Scientist: The target is a PqqD family protein from an unclassified Paenibacillus, possibly a single domain of it: MEGVVYPLPCTFHSNTNKIGAWPMILKQNMFVQLRIINKIKYLAINQHIFELDEVGELVWDSIDGATSLEAIVHRIADQYKMPSEEIHKDIASFVKDLEKYELVEVERE

The starting binder is a nanobody, numbered sequentially along its chain: EVQLVESGGGLVQAGGSLRLSCAASGSISSDDSVGWYRQAPGKQRVVVASILSALMKVYSNSVKGRFTISRDNAKNTVYLQMNSLKPEDTAVYYCWLRDDDGDDYWGQGTQVTVSS

A model of the two together, with the target as the first chain:
């Protein structure tokens, strides 16, 4: 048997700490402004400016209110030919920061 | 426990530059968030610049293009290069680190004063 089970690991932690958990679906906050300065993309909201690297930009562009975090991780892992586990940790941390700074909203259920 | 010690503050004329350094005790993990906050008299401590993850840096809108955050993991040190300084940049600047458990650590702060 594989303990593959389906429930998310969040059952052993407070639910408020599981912003990056599968199969969460996120959407971009409508008040985020996109700015391009010297060919570098920045996001702006609440008087903060966020500079994303190439992978962060791909994650941001994939947050569309319909694609799960799991699917985003797999898409990026395939593009970079990397194991999903390695990419998942970085993306989960990044998404947690996006939520903290109100760049994204949870689109569950 | 992490201890953070800032240095590099001082008095400088408007238009000048300063480089702040923050030395951390122990190794800074690549997963730790690190950054600089500042607090002007009578105001709340607010973010200036942070390296939040391998994928993202954040800057306050007021310092964009003038300040640059960087880190040197081999020296366990975080830097803030501050160019084109303005009087409104006058504040106590604090080094900040958040570990994987979500615990925050703060330095004692270094004063930056920008004269007009």
């Amino acid at each position: 048997m594989e303990g593959v089970v389906y429930p998310l690991p969040c059952t052993f932690h407070s639910n408020t700490n599981k912003i990056g958990a599968w199969p969460m679906i996120l959407k971009q906050n409508m008040f985020v402004q996109l700015r391009i300065i010297n060919k570098i993309k920045y996001l702006a909201i609440n008087q903060h400016i966020f500079e994303l690297d190439e992978v962060g930009e791909l994650v941001w562009d994939s947050i569309d209110g319909a694609t799960s975090l799991e699917a985003i991780v797999h898409r990026i892992a395939d593009q970079y030919k990397m194991p999903s586990e390695e990419i998942h940790k970085d993306i989960a941390s990044f998404v947690k920061d996006l939520e903290k700074y109100e760049l994204v909203e949870v689109e569950r259920e | 426990e992490v201890q953070l010690v800032e240095s590099g503050g001082g008095l400088v004329q408007a238009g000048g530059s300063l480089r702040l350094s923050c030395a951390a005790s122990g190794s800074i993990s690549s997963d730790d968030s690190v950054g600089w906050y500042r607090q002007a008299p009578g105001k709340q401590r607010v973010v200036v610049a942070s390296i939040l993850s391998a994928l993202m840096k954040v800057y306050s809108n007021s310092v964009k293009g003038r300040f640059t955050i960087s880190r040197d993991n081999a020296k366990n040190t975080v830097y803030l290069q501050m160019n084109s300084l303005k009087p409104e940049d006058t504040a106590v600047y604090y080094c900040w680190l958040r570990d994987d458990d979500g615990d925050d650590y703060w330095g004692q702060g270094t004063q930056v004063t920008v004269s007009s």

Where do they meet?

Colleague: The binder's CDR2 runs along the target strand from His48 to Leu52, beside a helix carrying Asp90, Phe94, Asp97, Lys100 and Tyr101. All structures and binding outcomes here are predicted by a model, not measured. Each variant is compared with the parent, the best design so far.

Scientist: What does mutating the binder's Leu55 to His, in CDR2, do?

Colleague: It ranks far better and becomes the parent. Leucine lies against target Asp53, Val55, Gly56 and Phe94, with a backbone hydrogen bond to Asp53. Histidine keeps most of that and adds hydrogen bonds to Asp53 and Asp90, so a polar ring seems to suit this acidic rim. Elsewhere, binder Asp31 loses its salt bridge to target Lys89, while the framework meets the target's N-terminal segment.

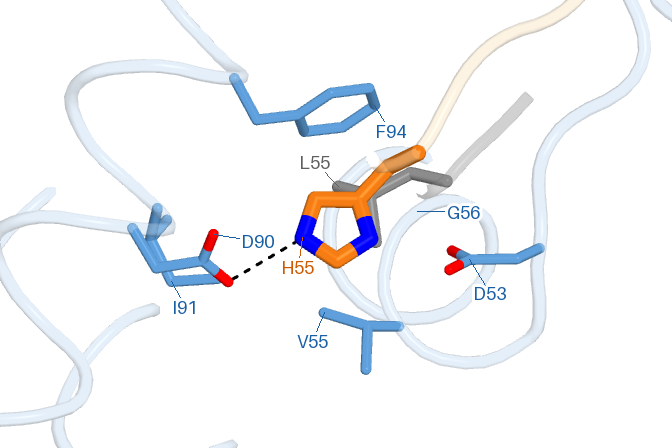
Leu55 to His near target Asp53, Asp90 and Phe94, with the old side chain gray, the new one orange and target residues blue. Only one of the repeated predictions is pictured each time, with dashes for its possible hydrogen bonds; the description keeps to bonds found in a majority of the models.

Scientist: And Leu52 to Tyr, in the same loop?

Colleague: That comes out behind in the prediction. The binder's leucine touches target Phe50 and Tyr101. Tyrosine hydrogen-bonds to target Lys100 and Tyr101 but leaves Phe50, and some framework contacts go. The new bonds apparently don't repay the poorer fit.

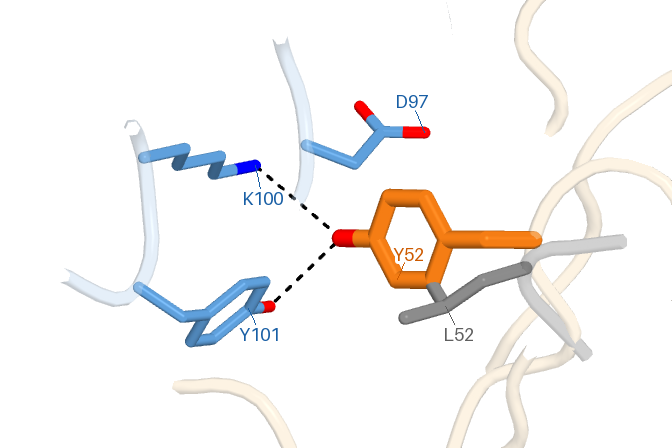
Leu52 to Tyr near target Asp97, Lys100 and Tyr101, with the old binder overlaid on the new pose.

Scientist: What about Ser53 to Pro in CDR2, with Asp104 to Thr in CDR3?

Colleague: The pair scores below the parent. Serine hydrogen-bonds to target Asp97 and aspartate to target Tyr6, and neither replacement keeps a lasting contact. Proline could also constrain the loop, but this variant alone can't assign the loss.

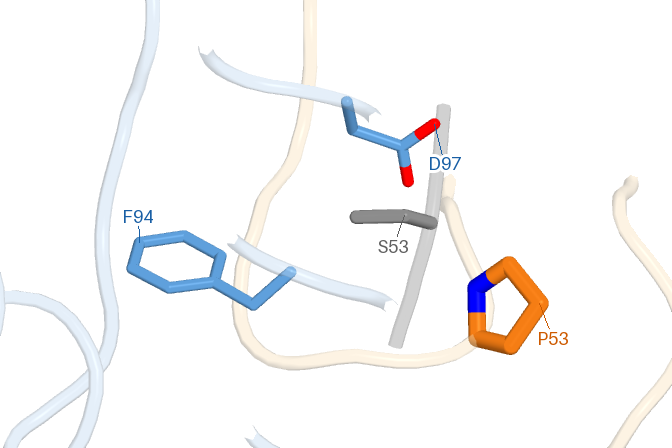
Ser53 to Pro beside target Phe94 and Asp97.

Scientist: How does Tyr59 to His fare, at the end of CDR2?

Colleague: It ranks worse. The backbone hydrogen bond to target Ile49 survives, and histidine even adds contact with that residue, so the contacts don't explain the drop.

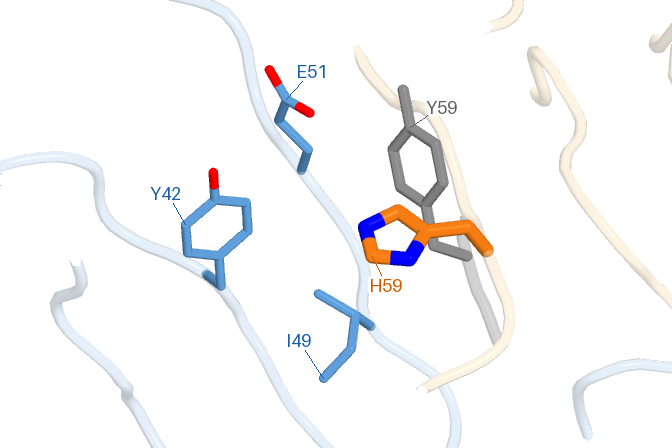
Tyr59 to His near target Tyr42, Ile49 and Glu51.

Scientist: Suppose Asp104 to Thr is made alone?

Colleague: It is predicted to be neutral, and the parent stays. The hydrogen bond to target Tyr6 disappears at little apparent cost, which points to Pro53 as the likely problem in the earlier pair.

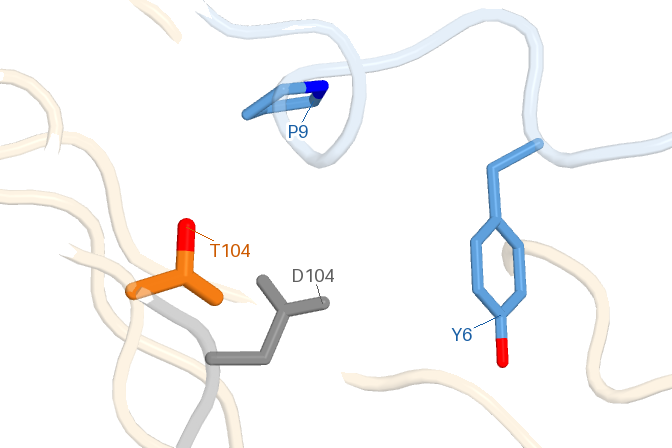
Asp104 to Thr near target Tyr6 and Pro9.

Scientist: And Leu52 to Phe together with Asp104 to Val?

Colleague: That is far inferior by the score. Phenylalanine keeps target Tyr101 but trades Phe50 for Pro7, and valine gives up the bond to target Tyr6. Since threonine loses that bond harmlessly, I suspect the aromatic ring, though the mutations aren't separated here.

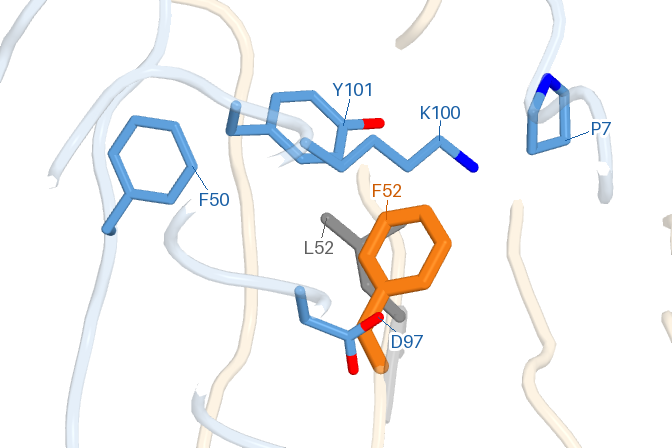
Leu52 to Phe among target Pro7, Phe50 and Tyr101.

Scientist: What happens with Tyr59 to Pro?

Colleague: It ranks far worse, and the model can't place the binder with confidence. Tyrosine pairs its backbone with target Ile49. Proline has no amide hydrogen and fits strands poorly, so it plausibly disrupts that pairing.

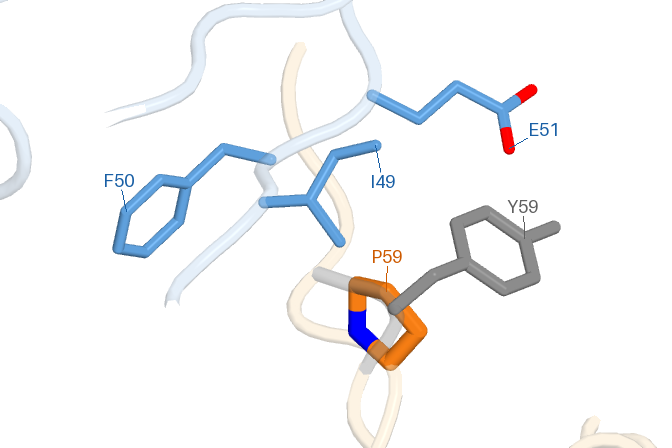
Tyr59 to Pro beside target Ile49, Phe50 and Glu51.

Scientist: What about Met56 to Glu, in the middle of CDR2?

Colleague: The mutation is predicted to be strongly deleterious, again with no reliable binding arrangement. Methionine sits among target Phe50, Leu52, Leu98, Tyr101 and Leu103. Burying a charge in that largely hydrophobic pocket is probably costly.

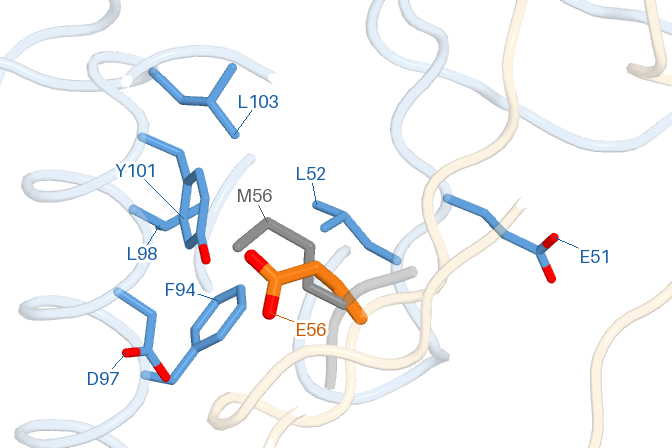
Met56 to Glu near target Leu52, Phe94, Leu98 and Leu103, with the variant overlaid on the earlier design's pose.

Scientist: And Arg98 to Glu, in CDR3?

Colleague: This comes out ahead in the prediction and is carried forward. Arginine only grazes target Tyr6 and Cys10, and in the starting design it lies near the similarly charged target Lys100. Glutamate forms a salt bridge with that lysine, the likely source of the gain.

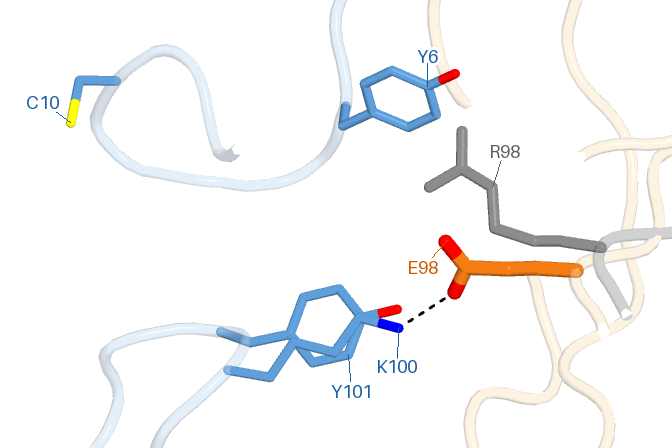
Arg98 to Glu near target Tyr6, Cys10 and Lys100.

Scientist: With that parent, what does Leu52 to Phe do alone?

Colleague: It scores far below the parent. The ring touches target Asp97 and Tyr101 but loses Phe50, and the binder settles differently, bringing its Asp31 near the target's acidic Asp90. Both aromatic replacements lose Phe50, suggesting that a ring fits this spot badly.

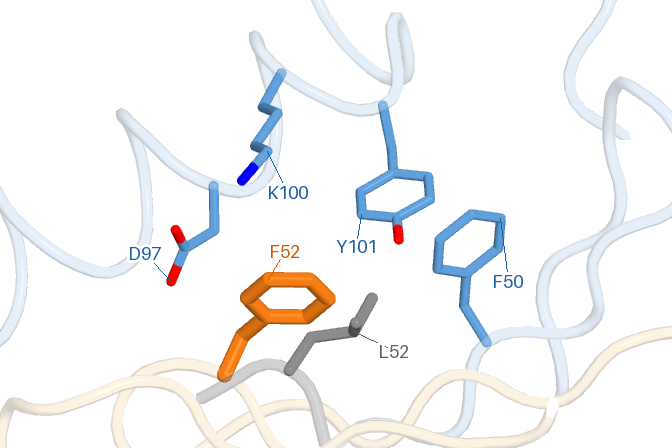
Leu52 to Phe near target Phe50, Asp97 and Tyr101.

Scientist: How about Met56 to Leu with Val58 to Ile, both in CDR2?

Colleague: Together they rank worse. Isoleucine touches target Pro7, His48 and Phe50 just as valine does, whereas leucine loses methionine's contacts with target Leu52 and Asp97. A less completely filled pocket is a plausible cause, though neither mutation is isolated.

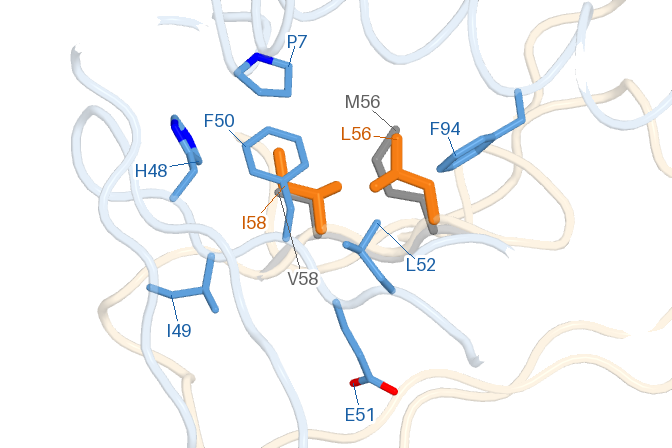
Met56 to Leu and Val58 to Ile near target His48, Phe50, Leu52 and Phe94.

Scientist: What comes of Ser53 to Leu?

Colleague: It falls far behind in the prediction. In this parent, serine only brushes target Phe94 and Asp97, and leucine is similarly marginal beside Ser93 and Asp97. Some framework contacts with the target's N-terminal segment vanish, but the local contacts don't explain so large a loss.

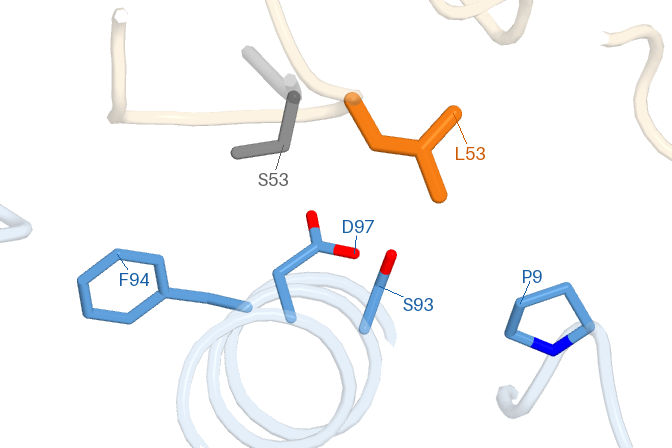
Ser53 to Leu near target Ser93, Phe94 and Asp97.

Scientist: And Lys57 to Leu in CDR2, with Asp104 to Ser?

Colleague: That combination is inferior by the score. Leucine keeps the backbone bond to target Glu51 and rests against it, while serine drops the bond to target Tyr6. Removing a positive charge beside Glu51 might matter, but no salt bridge is seen there, and the mutations come together.

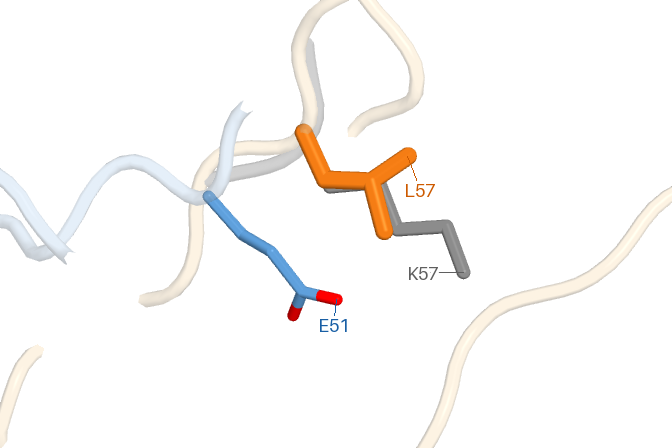
Lys57 to Leu beside target Glu51.

Scientist: What if His55 to Leu is combined with Met56 to Leu?

Colleague: The variant ranks far worse. Binder position 55 loses its hydrogen bonds to target Asp53 and Asp90, and position 56 retains only target Phe50 and Phe94. Binder Asp31 regains its salt bridge to target Lys89, apparently too little compensation. This agrees with histidine's earlier advantage, though both mutations may contribute.

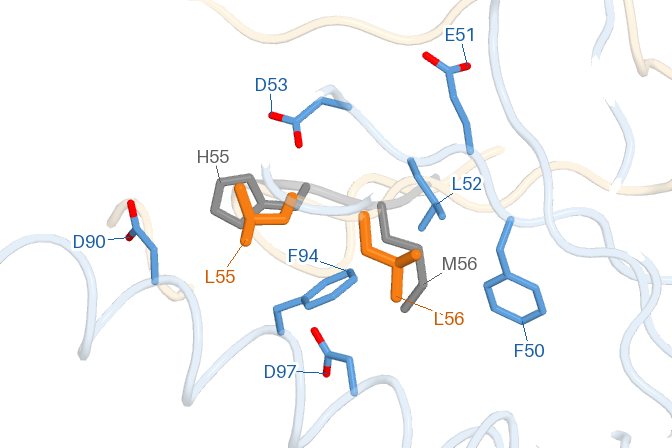
His55 to Leu and Met56 to Leu near target Phe50, Asp53, Asp90 and Phe94.

Scientist: What does Val58 to Thr do?

Colleague: It is predicted to be strongly deleterious. Threonine keeps target Phe50 and hydrogen-bonds to the backbone of Ile49, but loses valine's contacts with Pro7 and His48. Although similar in size, it may turn its hydroxyl toward the backbone and leave His48 without a partner.

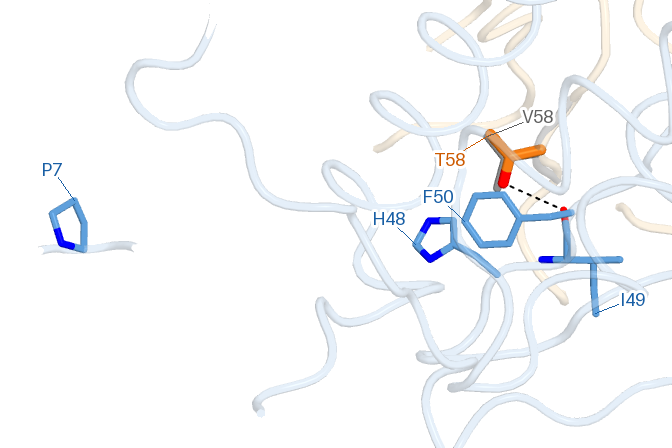
Val58 to Thr near target Pro7, His48, Ile49 and Phe50.

Scientist: And His55 to Lys?

Colleague: It scores far below the parent. Histidine bonds to target Asp53 and Asp90, whereas lysine holds no lasting contact and the binder repositions. Positive charge alone seems insufficient here; the ring's shape and hydrogen-bond geometry probably matter.

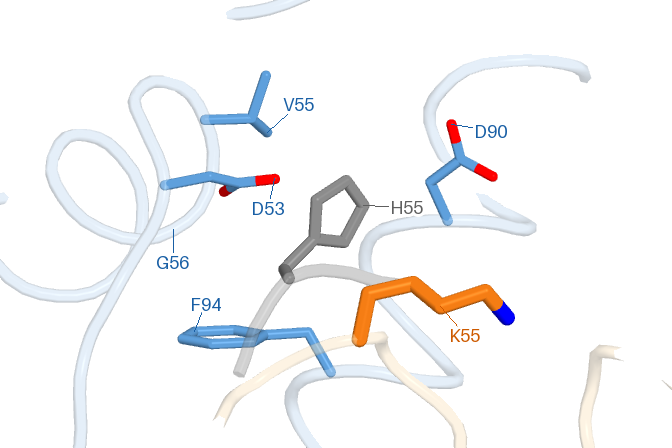
His55 to Lys near target Asp53, Asp90 and Phe94.

Scientist: How does Lys57 to Gly turn out?

Colleague: It ranks far worse. The backbone bond to target Glu51 persists, but the binder moves and loses some framework contacts. Glycine's flexibility may loosen the paired strand, and like leucine it removes the charge beside Glu51.

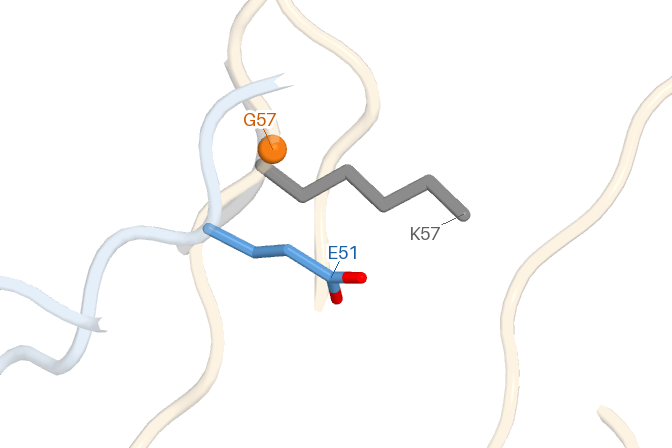
Lys57 to Gly beside target Glu51.

Scientist: What about Leu52 to Phe with Met56 to Val?

Colleague: The prediction puts that far behind. Phenylalanine again loses target Phe50, and the short valine no longer reaches target Asp97, Leu98 or Leu103. The phenylalanine mutation alone already ranks far worse, so valine's share is unclear.

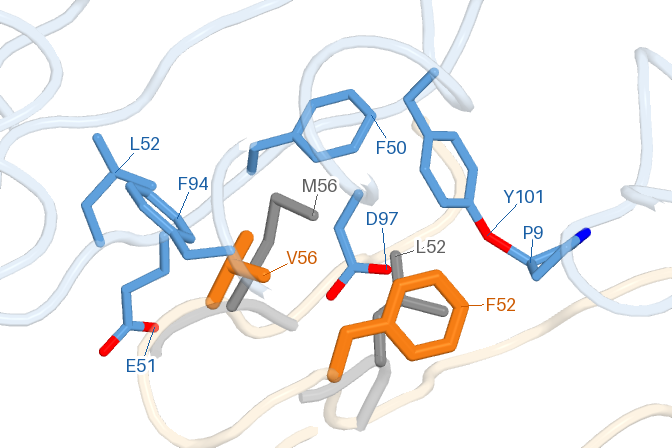
Leu52 to Phe and Met56 to Val near target Phe50, Leu52, Phe94 and Tyr101.

Scientist: And Leu52 to Ile with Val58 to Glu?

Colleague: This pair is superior by the score and becomes the parent. Isoleucine keeps target Phe50 and Tyr101 and adds Asp97. Glutamate gives up target Pro7 but stays against Phe50 and, unlike threonine, hydrogen-bonds to His48. Either mutation could supply the gain, which comes despite some lost framework contacts.

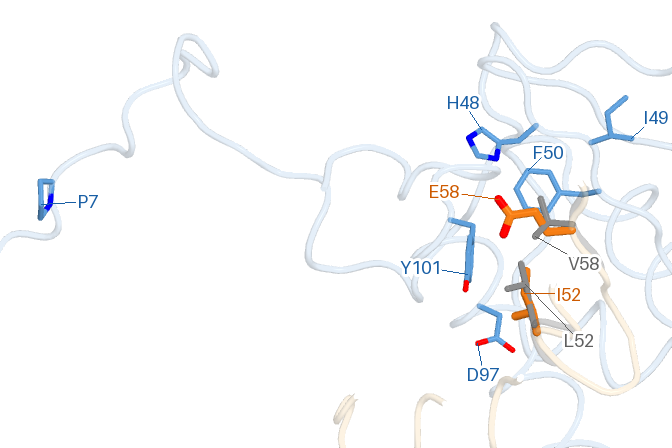
Leu52 to Ile and Val58 to Glu near target His48, Phe50, Asp97 and Tyr101.

Scientist: Where does that leave the design?

Colleague: That variant is the best overall, ranking far better than the start, with a confidently predicted interface. It carries Leu52 to Ile, Leu55 to His, Val58 to Glu and Arg98 to Glu: EVQLVESGGGLVQAGGSLRLSCAASGSISSDDSVGWYRQAPGKQRVVVASIISAHMKEYSNSVKGRFTISRDNAKNTVYLQMNSLKPEDTAVYYCWLEDDDGDDYWGQGTQVTVSS

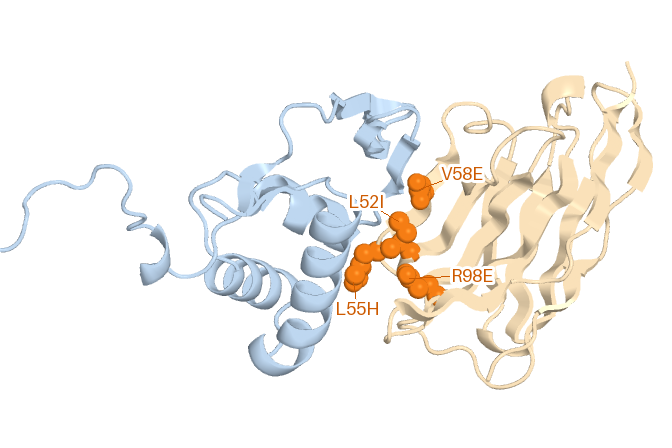
The final complex, with the target pale blue, the binder pale orange and the side chains that differ from the start as orange spheres.

Scientist: So what does this target want from a binder?

Colleague: The predictions favor a strand-like CDR2 and adjoining framework, with binder positions 55, 57, 59 and 61 pairing backbones with target Asp53, Glu51, Ile49 and Gln47. They favor histidine at binder position 55 for the target's Asp53 and Asp90, methionine at 56 for the hydrophobic pocket, and glutamate at 98 opposite target Lys100. Position 52 does best with a branched aliphatic side chain reaching target Phe50, and 58 with one engaging target His48, although Ile52 and Glu58 are supported only as a pair.

The binder's Ser53, Lys57 and Tyr59 are best kept, while the bond from its Asp104 looks dispensable. The predictions disfavor aromatic rings at 52, leucine at 53, lysine at 55, a negative charge at 56, threonine at 58, and glycine or proline in the paired strand.